Designing a minibinder for a helix-turn-helix transcriptional regulator

The target was a helix-turn-helix transcriptional regulator from Actinomycetes, possibly a single domain of it.

Target sequence: MSQPSKYLSEMQSINPLGEFIRARRGATSPTQVGLPDGGPRRIPGLRRHEVAMLAGVSEGYYARLEQGREKNPSDQVLNALIRVFGLDAEAAEHLHTLARPRVRAADGGPTPRGDRPAAHLVHLISSWNTPALVLGPRFDILAANDAAKVLLGVMGTETSLPRFVFLNPVARRFYRDWEQIARTYVAGLRAAASLHTGDETLYRLVAQLSASDADFDRLWAKYDVPARAHQTNRLLHPGVGELTLIHQTFAVHGSPGHQLGTYQAAPGSPSEAALRRLLGGAGRRGSADEGRPVLVGEPGPVTA

Starting binder sequence: MASDEDVREYLRELDEEEARVDKAEGEGDEEARIQVLALIRLVRQMVPSLSDESLREILEAIRRYVDNGEPPKRVII

Modelled complex:
Amino acid sequence: MSQPSKYLSEMQSINPLGEFIRARRGATSPTQVGLPDGGPRRIPGLRRHEVAMLAGVSEGYYARLEQGREKNPSDQVLNALIRVFGLDAEAAEHLHTLARPRVRAADGGPTPRGDRPAAHLVHLISSWNTPALVLGPRFDILAANDAAKVLLGVMGTETSLPRFVFLNPVARRFYRDWEQIARTYVAGLRAAASLHTGDETLYRLVAQLSASDADFDRLWAKYDVPARAHQTNRLLHPGVGELTLIHQTFAVHGSPGHQLGTYQAAPGSPSEAALRRLLGGAGRRGSADEGRPVLVGEPGPVTA
Amino acid sequence: MASDEDVREYLRELDEEEARVDKAEGEGDEEARIQVLALIRLVRQMVPSLSDESLREILEAIRRYVDNGEPPKRVII
């Protein structure tokens, strides 16, 4: 019987924008924004009135924004907060995402439809030589093409990338920059929790990971921002050794929280040649070991 | 879905942008350049299967990088 998550009330929040900006306010020191740090302060970050002054809004308006009582803040307000908190492009995009009205499609419960891949994406990736995945909101692999199955064969029967990363010791050898990868998935799960309140499957996943892995627990508490659309993955692959791949992700129209993820080597790099060997070797194994001759002019049998 | 004529036009536009990205080698953030180059090559595989809306959005993201140095944000397909 799993323990209840100590983060349950946080994940059930109906005010993800307010919670995000409050966390940023606590993380932004007065010296970062040119305020004096003289005298005692009861908190390490900015006070509400300091943010309001720097952003050019009333203190009351800012307080209502943090409380979730102010809907649809203007782009001018959001840009001012981006400037005050020193947000980079990814954090700024996350702020804009949190500020948009939520999609009501999940009123009867969060995202049961999030567990089915869009059929057109499954078809799209099936013919590619580029490793590609369709991911759900919790980073379950909903579909993978043949190339991705070869690349990620170390996962065995596991279909949850967060479970692979945190619970399978192979992941710590497979990802040479494991901490960076771990931060990516924790930030992604944080974003999913903010966007899909009431998702019991997500709550159980977070509870499992938090109870099982101290690195997960530590990273979750940091409330890092979601990763960029692309990330360099340095792998140590059992089939070919070192691979440095660009992992790119795409959002999916009509399927909030779904992503298409791809893995490519930089053109002309040693990893491009290594990836080609890995994928080509896998495609040849079944025919090379049968020992039967192929006659000139006769097509080989097509096996399903 | 894009017609055969539309597919050829999108591929031509991607070729033009790829040439511009290749020409920019050594002129800035090389990691971003390589990522955009990889994006262009991936999108070539996607052109026959993507909507005009998605393809236009991708092309605009690539062009913002080429014209202004803005790394692409996450694209919607």
């Amino acid at each position: 019987m799993s323990q209840p998550s100590k983060y349950l009330s946080e994940m059930q929040s109906i005010n993800p924008l307010g919670e995000f900006i409050r966390a940023r306010r606590g993380a932004t020191s007065p010296t970062q924004v040119g305020l004096p740090d003289g005298g005692p302060r009861r908190i390490p970050g900015l006070r509400r009135h300091e943010v309001a002054m720097l952003a050019g809004v009333s203190e009351g308006y800012y307080a209502r924004l943090e409380q979730g009582r102010e809907k649809n803040p203007s782009d001018q307000v959001l840009n001012a907060l981006i400037r005050v908190f020193g947000l980079d492009a990814e954090a700024a995009e996350h702020l804009h995402t949190l500020a948009r009205p939520r999609v009501r499609a999940a009123d009867g419960g969060p995202t049961p439809r999030g567990d089915r891949p869009a059929a057109h994406l499954v078809h799209l990736i099936s013919s590619w030589n580029t490793p590609a995945l369709v991911l759900g909101p919790r980073f379950d692999i909903l579909a993978a093409n043949d190339a991705a199955k070869v690349l990620l064969g170390v996962m065995g029967t596991e279909t949850s990338l967060p479970r692979f990363v945190f619970l399978n010791p192979v992941a710590r050898r497979f990802y040479r920059d494991w901490e960076q990868i771990a931060r990516t998935y924790v930030a992604g799960l944080r974003a999913a929790a903010s966007l899909h309140t009431g998702d019991e499957t997500l709550y159980r996943l977070v509870a499992q990971l938090s109870a099982s892995d101290a690195d997960f627990d530590r990273l979750w508490a940091k409330y890092d921002v979601p990763a960029r659309a692309h990330q360099t993955n340095r792998l140590l692959h059992p089939g070919v050794g070192e691979l440095t791949l660009i992992h790119q992700t795409f959002a999916v129209h009509g399927s909030p929280g779904h992503q298409l993820g791809t893995y490519q080597a930089a053109p002309g790099s040693p990893s491009e040649a290594a990836l080609r060997r890995l994928l080509g070797g896998a495609g040849r194994r079944g025919s090379a070991d049968e020992g039967r001759p192929v006659l000139v002019g006769e097509p080989g049998p097509v096996t399903a | 879905m894009a017609s055969d004529e539309d597919v050829r036009e999108y591929l031509r536009e991607l070729d033009e942008e790829e040439a511009r990205v290749d020409k920019a080698e050594g002129e800035g953030d090389e990691e971003a350049r390589i990522q955009v180059l990889a994006l262009i090559r991936l999108v070539r595989q996607m052109v026959p299967s993507l909507s005009d809306e998605s393809l236009r959005e991708i092309l605009e993201a690539i062009r913002r990088y080429v014209d202004n140095g803005e790394p692409p944000k996450r694209v919607i397909i």

All structures and binding outcomes here were computed predictions, with no experiments behind them.

1. The first variant changed the binder's L to Y at position 42, K to L at position 73 and R to F at position 74. It was predicted to bind far more weakly than the starting design, which was kept. L42, on the binder's second helix, had nestled among target W128, T130, F250 and T262. In the binder's tail, K73 had made little contact, but R74 had hydrogen-bonded to target T249 and nearby backbone. Phenylalanine cannot make those bonds, although the variant gave no reliable pose to confirm a cause.

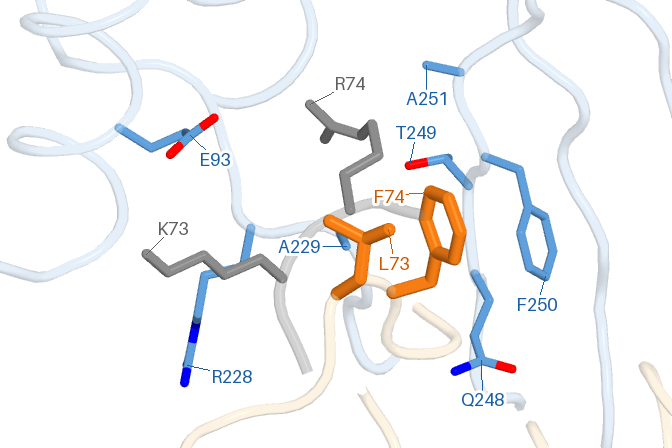
R to F at position 74 and K to L at position 73, overlaid on the earlier pose near target A229 and T249, with old side chains gray, new ones orange and target residues blue. In every panel, a dashed line is a polar contact in that particular model; the discussion ignores those that don't recur across predictions.

2. Next came L to S at position 39, Q to V at position 45 and S to N at position 54. These were predicted to diminish binding greatly, and the binder could not be placed with confidence. L39 had rested against target F250, and Q45 had hydrogen-bonded to target T130. Serine offers little nonpolar surface and valine has no polar group, so either replacement may have hurt.

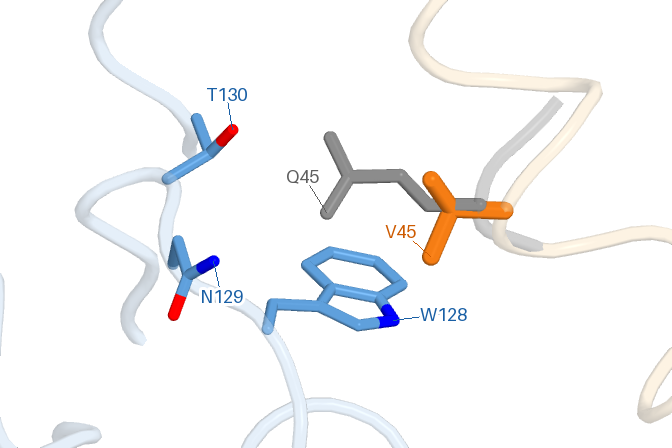
Q to V at position 45, beside target W128, N129 and T130.

3. With Q to N at position 35, Q to F at position 45 and I to V at position 76, predicted binding was essentially unchanged, and the starting design stayed. N35 preserved a hydrogen bond to target H230, and V76 still met target A251 and H253. F45 gave up the bond to target T130 but lay against W128, where aromatic contact perhaps compensated.

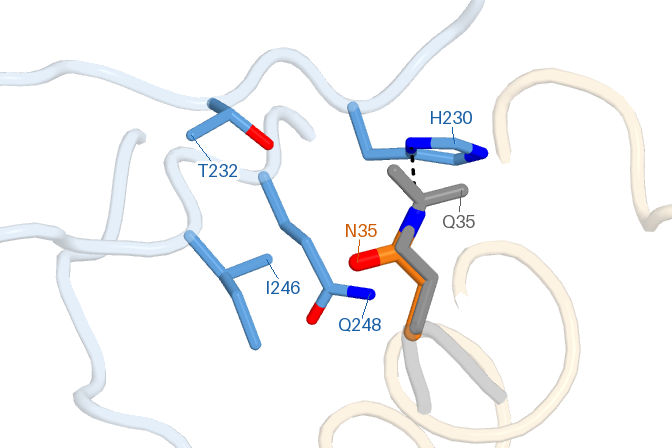
Q to N at position 35, near target H230, I246 and Q248.

4. A variant carrying Q to D at position 35 and L to M at position 37 was predicted to bind more weakly. D35 gained a salt bridge to target R228 but lost contact with I246, while M37 no longer held against target P267. The new charge pair apparently did not repay the lost packing.

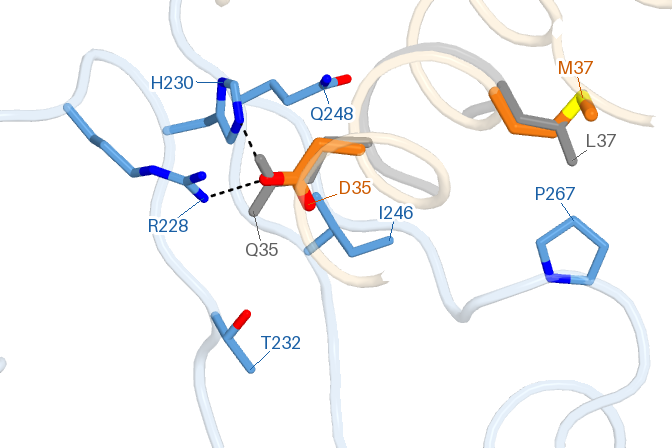
Q to D at position 35 and L to M at position 37, with target R228, I246 and P267.

5. Changing R to F at position 41, E to Y at position 57 and I to T at position 77 was predicted to diminish binding. I77, the binder's last residue, had touched target F250 and L260 while its backbone paired with A251 and H253. The smaller, more polar threonine lost those interactions and the binder shifted, suggesting that the tail needed a hydrophobic anchor. F41 also left target P267.

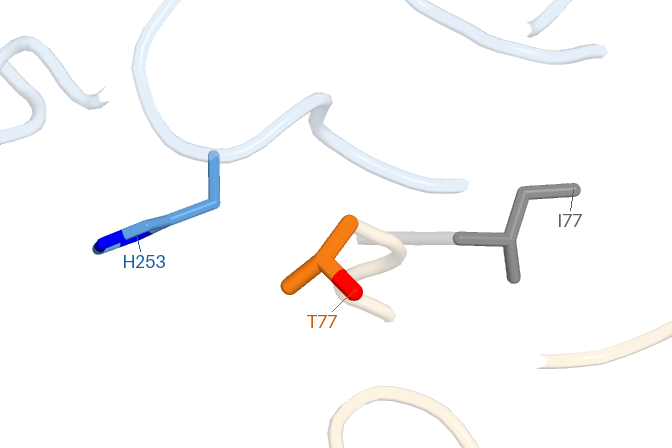
I to T at position 77 near target H253, with the old binder overlaid on the new pose.

6. The next replacements were A to V at position 38 and V to I at position 75. They were predicted to boost binding, making this the best design so far. On the second helix, V38 reached target I246 while retaining contact with Q264. In the tail, I75 kept its backbone bond to target A251 and met F250, which binder R74 ceased to touch. A little extra nonpolar bulk probably improved the fit, though neither replacement was tested alone.

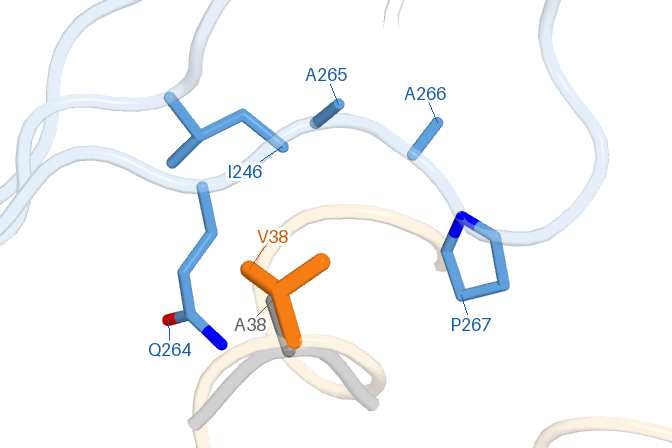
A to V at position 38, beside target I246 and Q264.

7. That design then received L to F at position 42, P to T at position 72 and I to V at position 77. The variant was predicted to bind more weakly and was dropped. F42 reached target L260, but the shorter V77 lost it, and binder M46 lost contact with target F250. The ring may have disturbed neighboring packing just as the tail's anchor shrank.

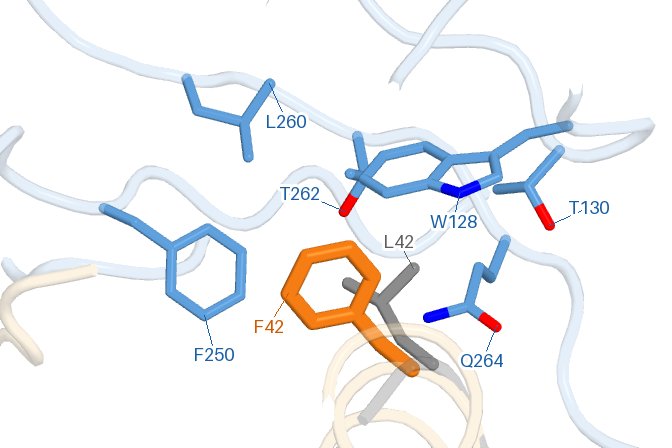
L to F at position 42, among target W128, F250, L260 and T262.

8. Another variant introduced L to F at position 39, L to Y at position 42 and P to F at position 72. This was predicted to diminish binding sharply. Y42 gained a hydrogen bond to target T130 but left F250, and binder Q45 lost its own bond to T130. F39 and F72 added contacts with target Q248 and H230, respectively. The rings may have been too bulky for the helix to sit well, since binder L37 also left target P267.

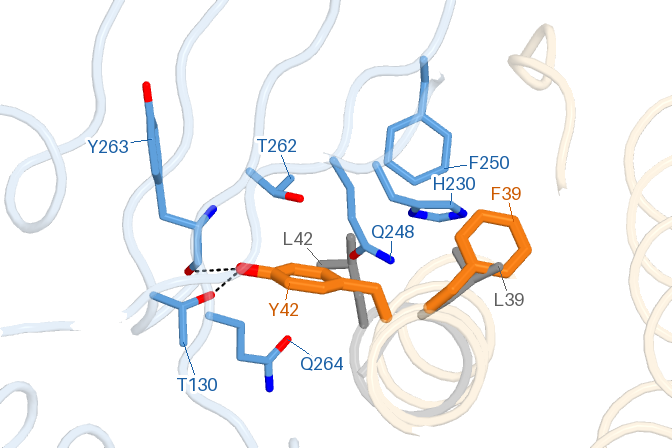
L to Y at position 42 and L to F at position 39, near target T130, Q248 and F250.

9. After E to H at position 31, M to L at position 46 and R to F at position 74, the binder was predicted to bind much more weakly than the best design so far. R74 had lain against target A229 and A251 and hydrogen-bonded to T249, whereas F74 found no lasting partner. L46 lost target F250, and the pose moved. Losing arginine's reach and polar tip was a plausible contributor.

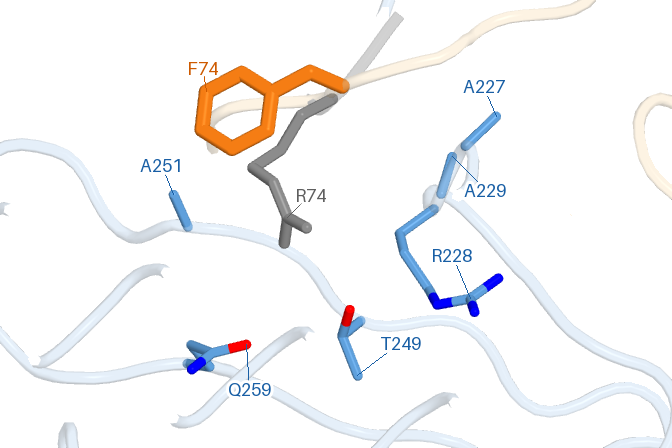
R to F at position 74, with target A229, T249 and A251.

10. The replacements E to A at position 31, L to Y at position 39 and S to E at position 54 were predicted to diminish binding severely. Y39 touched target F250 as leucine had, and binder positions 31 and 54 had only grazed the target. The contacts did not explain the loss.

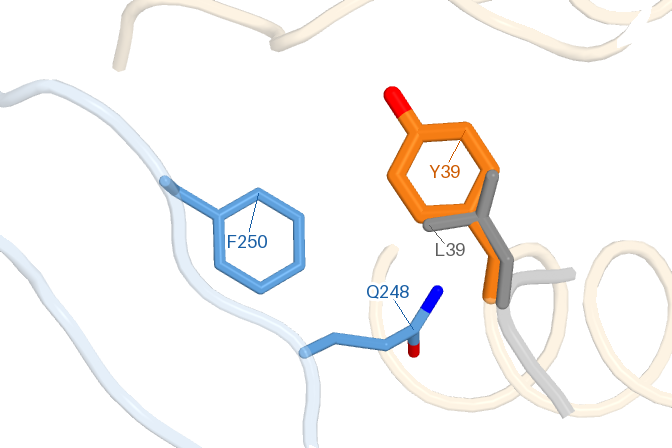
L to Y at position 39, beside target Q248 and F250.

11. Then came R to W at position 41, R to F at position 74 and I to Q at position 77. This variant was predicted to bind far more weakly. W41 still met target P267, but the binder moved: F74 ended up against target Q231, Q77 made no stable contact, and binder I75 left target F250. Polar glutamine was probably a poor substitute for isoleucine on this hydrophobic patch.

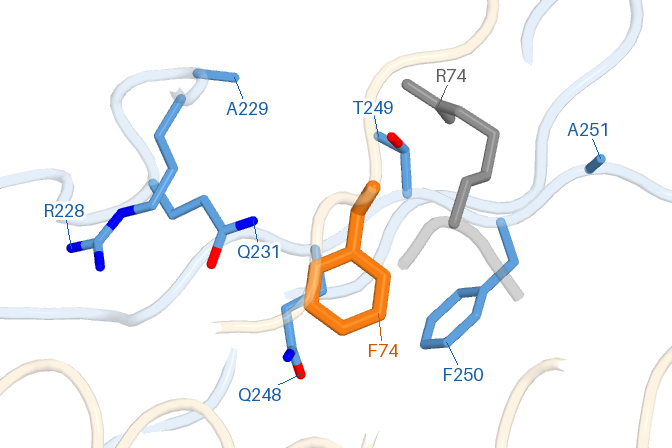
R to F at position 74, near target A229, Q231 and T249.

12. Along the second helix, a variant combined Q to E at position 45, M to I at position 46 and S to D at position 49. It was predicted to bind more tightly and became the best design so far. E45 retained the hydrogen bond to target T130 and added bonds to the backbone of N129 and T130. D49 settled against target L124 and hydrogen-bonded to W128, while I46 kept target W128 but lost F250. Carboxylates readily accept bonds from backbone and tryptophan NH groups, which may explain the combined gain.

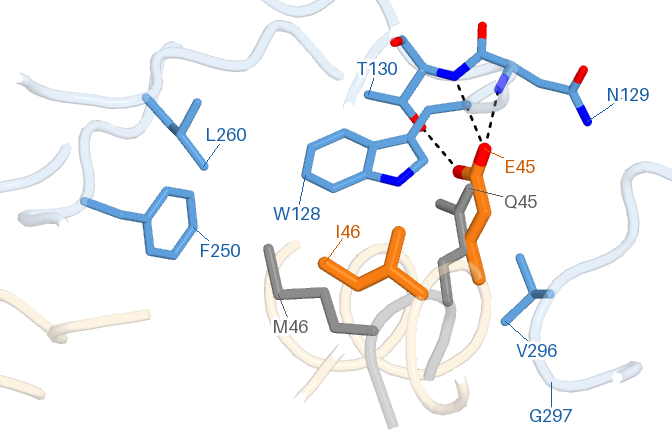
Q to E at position 45 and M to I at position 46, with target W128, N129, T130 and F250.

13. To this design were added D to R at position 22, Q to A at position 35 and R to Q at position 41. Together they were predicted to boost binding, and all were carried forward. Q41 exchanged contact with target P267 for a hydrogen bond to E272, while R22, on the first helix, only brushed P267. A35 stayed against target H230 but gave up a bond to Q248. Its small size perhaps let neighbors approach, since binder D29 gained a salt bridge to target R228, and binder E31 engaged target H230 and the T232 backbone.

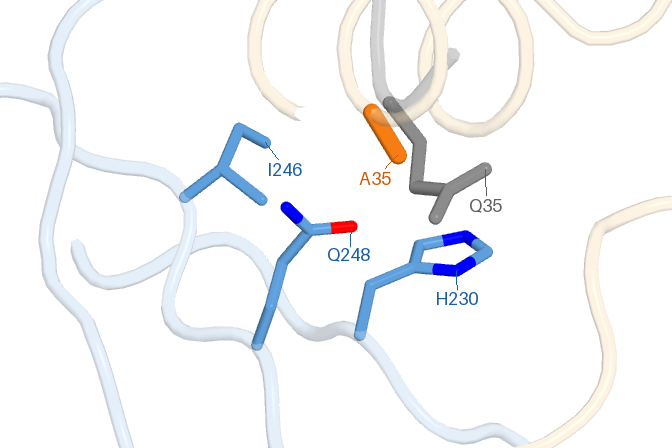
Q to A at position 35, near target H230, I246 and Q248.

14. With L to V at position 42 and E to R at position 45, the binder was predicted to bind more weakly. The shorter V42 no longer reached target T130. R45 still bonded to T130 but lost the bonds to the target backbone, as might be expected when a donor replaces an acceptor. Farther away, binder E31 lost its hold on target R228 and H230.

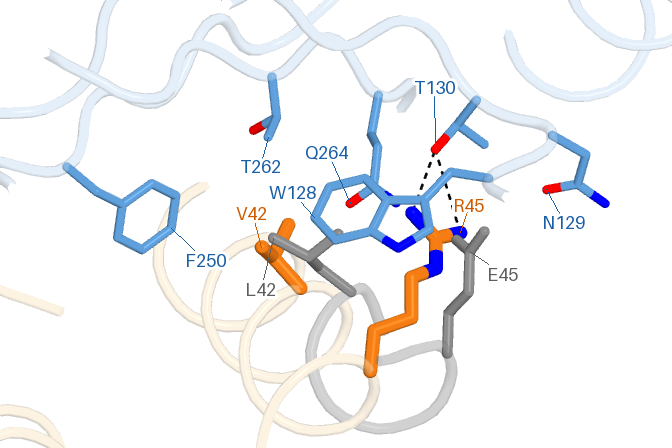
E to R at position 45 and L to V at position 42, beside target N129, T130 and F250.

15. A variant with L to I at position 14, R to E at position 22 and A to E at position 32 was predicted to bind far more weakly. None of the original residues had done more than skim the target, and no dependable pose emerged, so the cause remained unclear. Extra negative charge near binder D29 and E31 was one possibility.

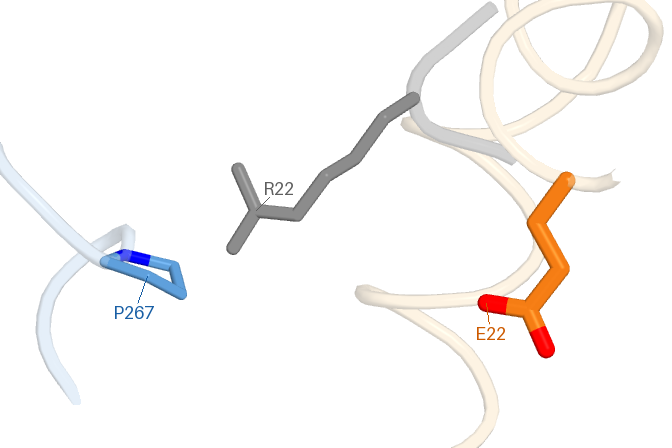
R to E at position 22, overlaid on the earlier pose near target P267.

16. Changing V to L at position 38 and I to Y at position 77 was predicted to diminish binding greatly, so neither was kept. L38 added contacts with target A265 and P267, but binder L37 lost P267. Y77 preserved the backbone pairing yet left target F250, and binder R74 lost packing against target A229 and T249. The larger side chains may have overfilled their sites.

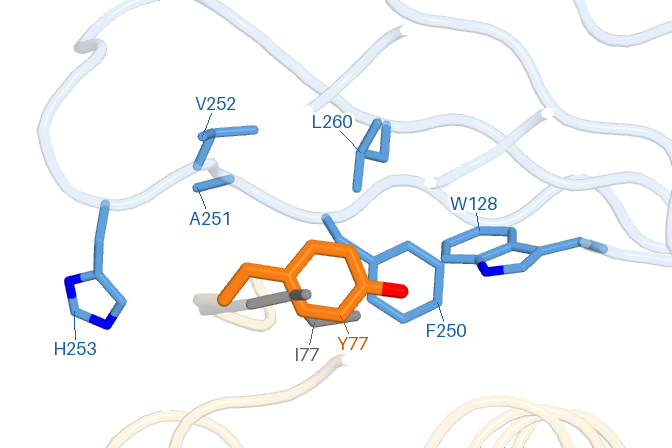
I to Y at position 77, among target F250, A251, H253 and L260.

The best design overall was variant 13, which combined the replacements from variants 6, 12 and 13 and was predicted to bind far more tightly than the start, with a confidently modelled interface.

Final binder sequence: MASDEDVREYLRELDEEEARVRKAEGEGDEEARIAVLVLIQLVREIVPDLSDESLREILEAIRRYVDNGEPPKRIII

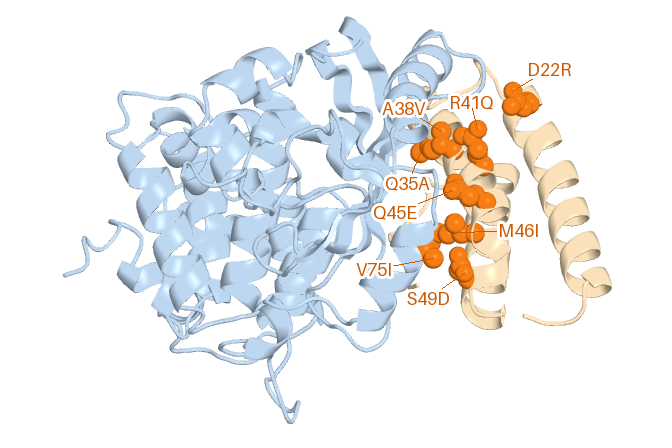
The final complex, with the target pale blue, the binder pale orange and side chains that differ from the start as orange spheres.

The predictions favored an interface carried by the binder's second helix and tail. At its center were aliphatic side chains of moderate size: V38 against target I246 and Q264, and L39 and L42 against target F250. In the tail, I75 and I77 paired their backbones with the target strand at A251 and H253, with I77 also covering target F250 and L260, and binder R74 lying alongside. Around this core, the favored designs had acidic residues at positions 45 and 49 facing target W128 to T130, glutamine at 41 for target E272, and a small residue at 35, with binder D29 and E31 meeting target R228.

The predictions disfavored variants with aromatic rings at binder positions 39, 42, 74 or 77, smaller or polar substitutes at 39, 42 or 77, leucine at 38, or arginine at 45. Because every variant combined replacements, these preferences remained inferences, best supported by the repeated losses in predicted binding whenever L39, L42, R74 or I77 was replaced.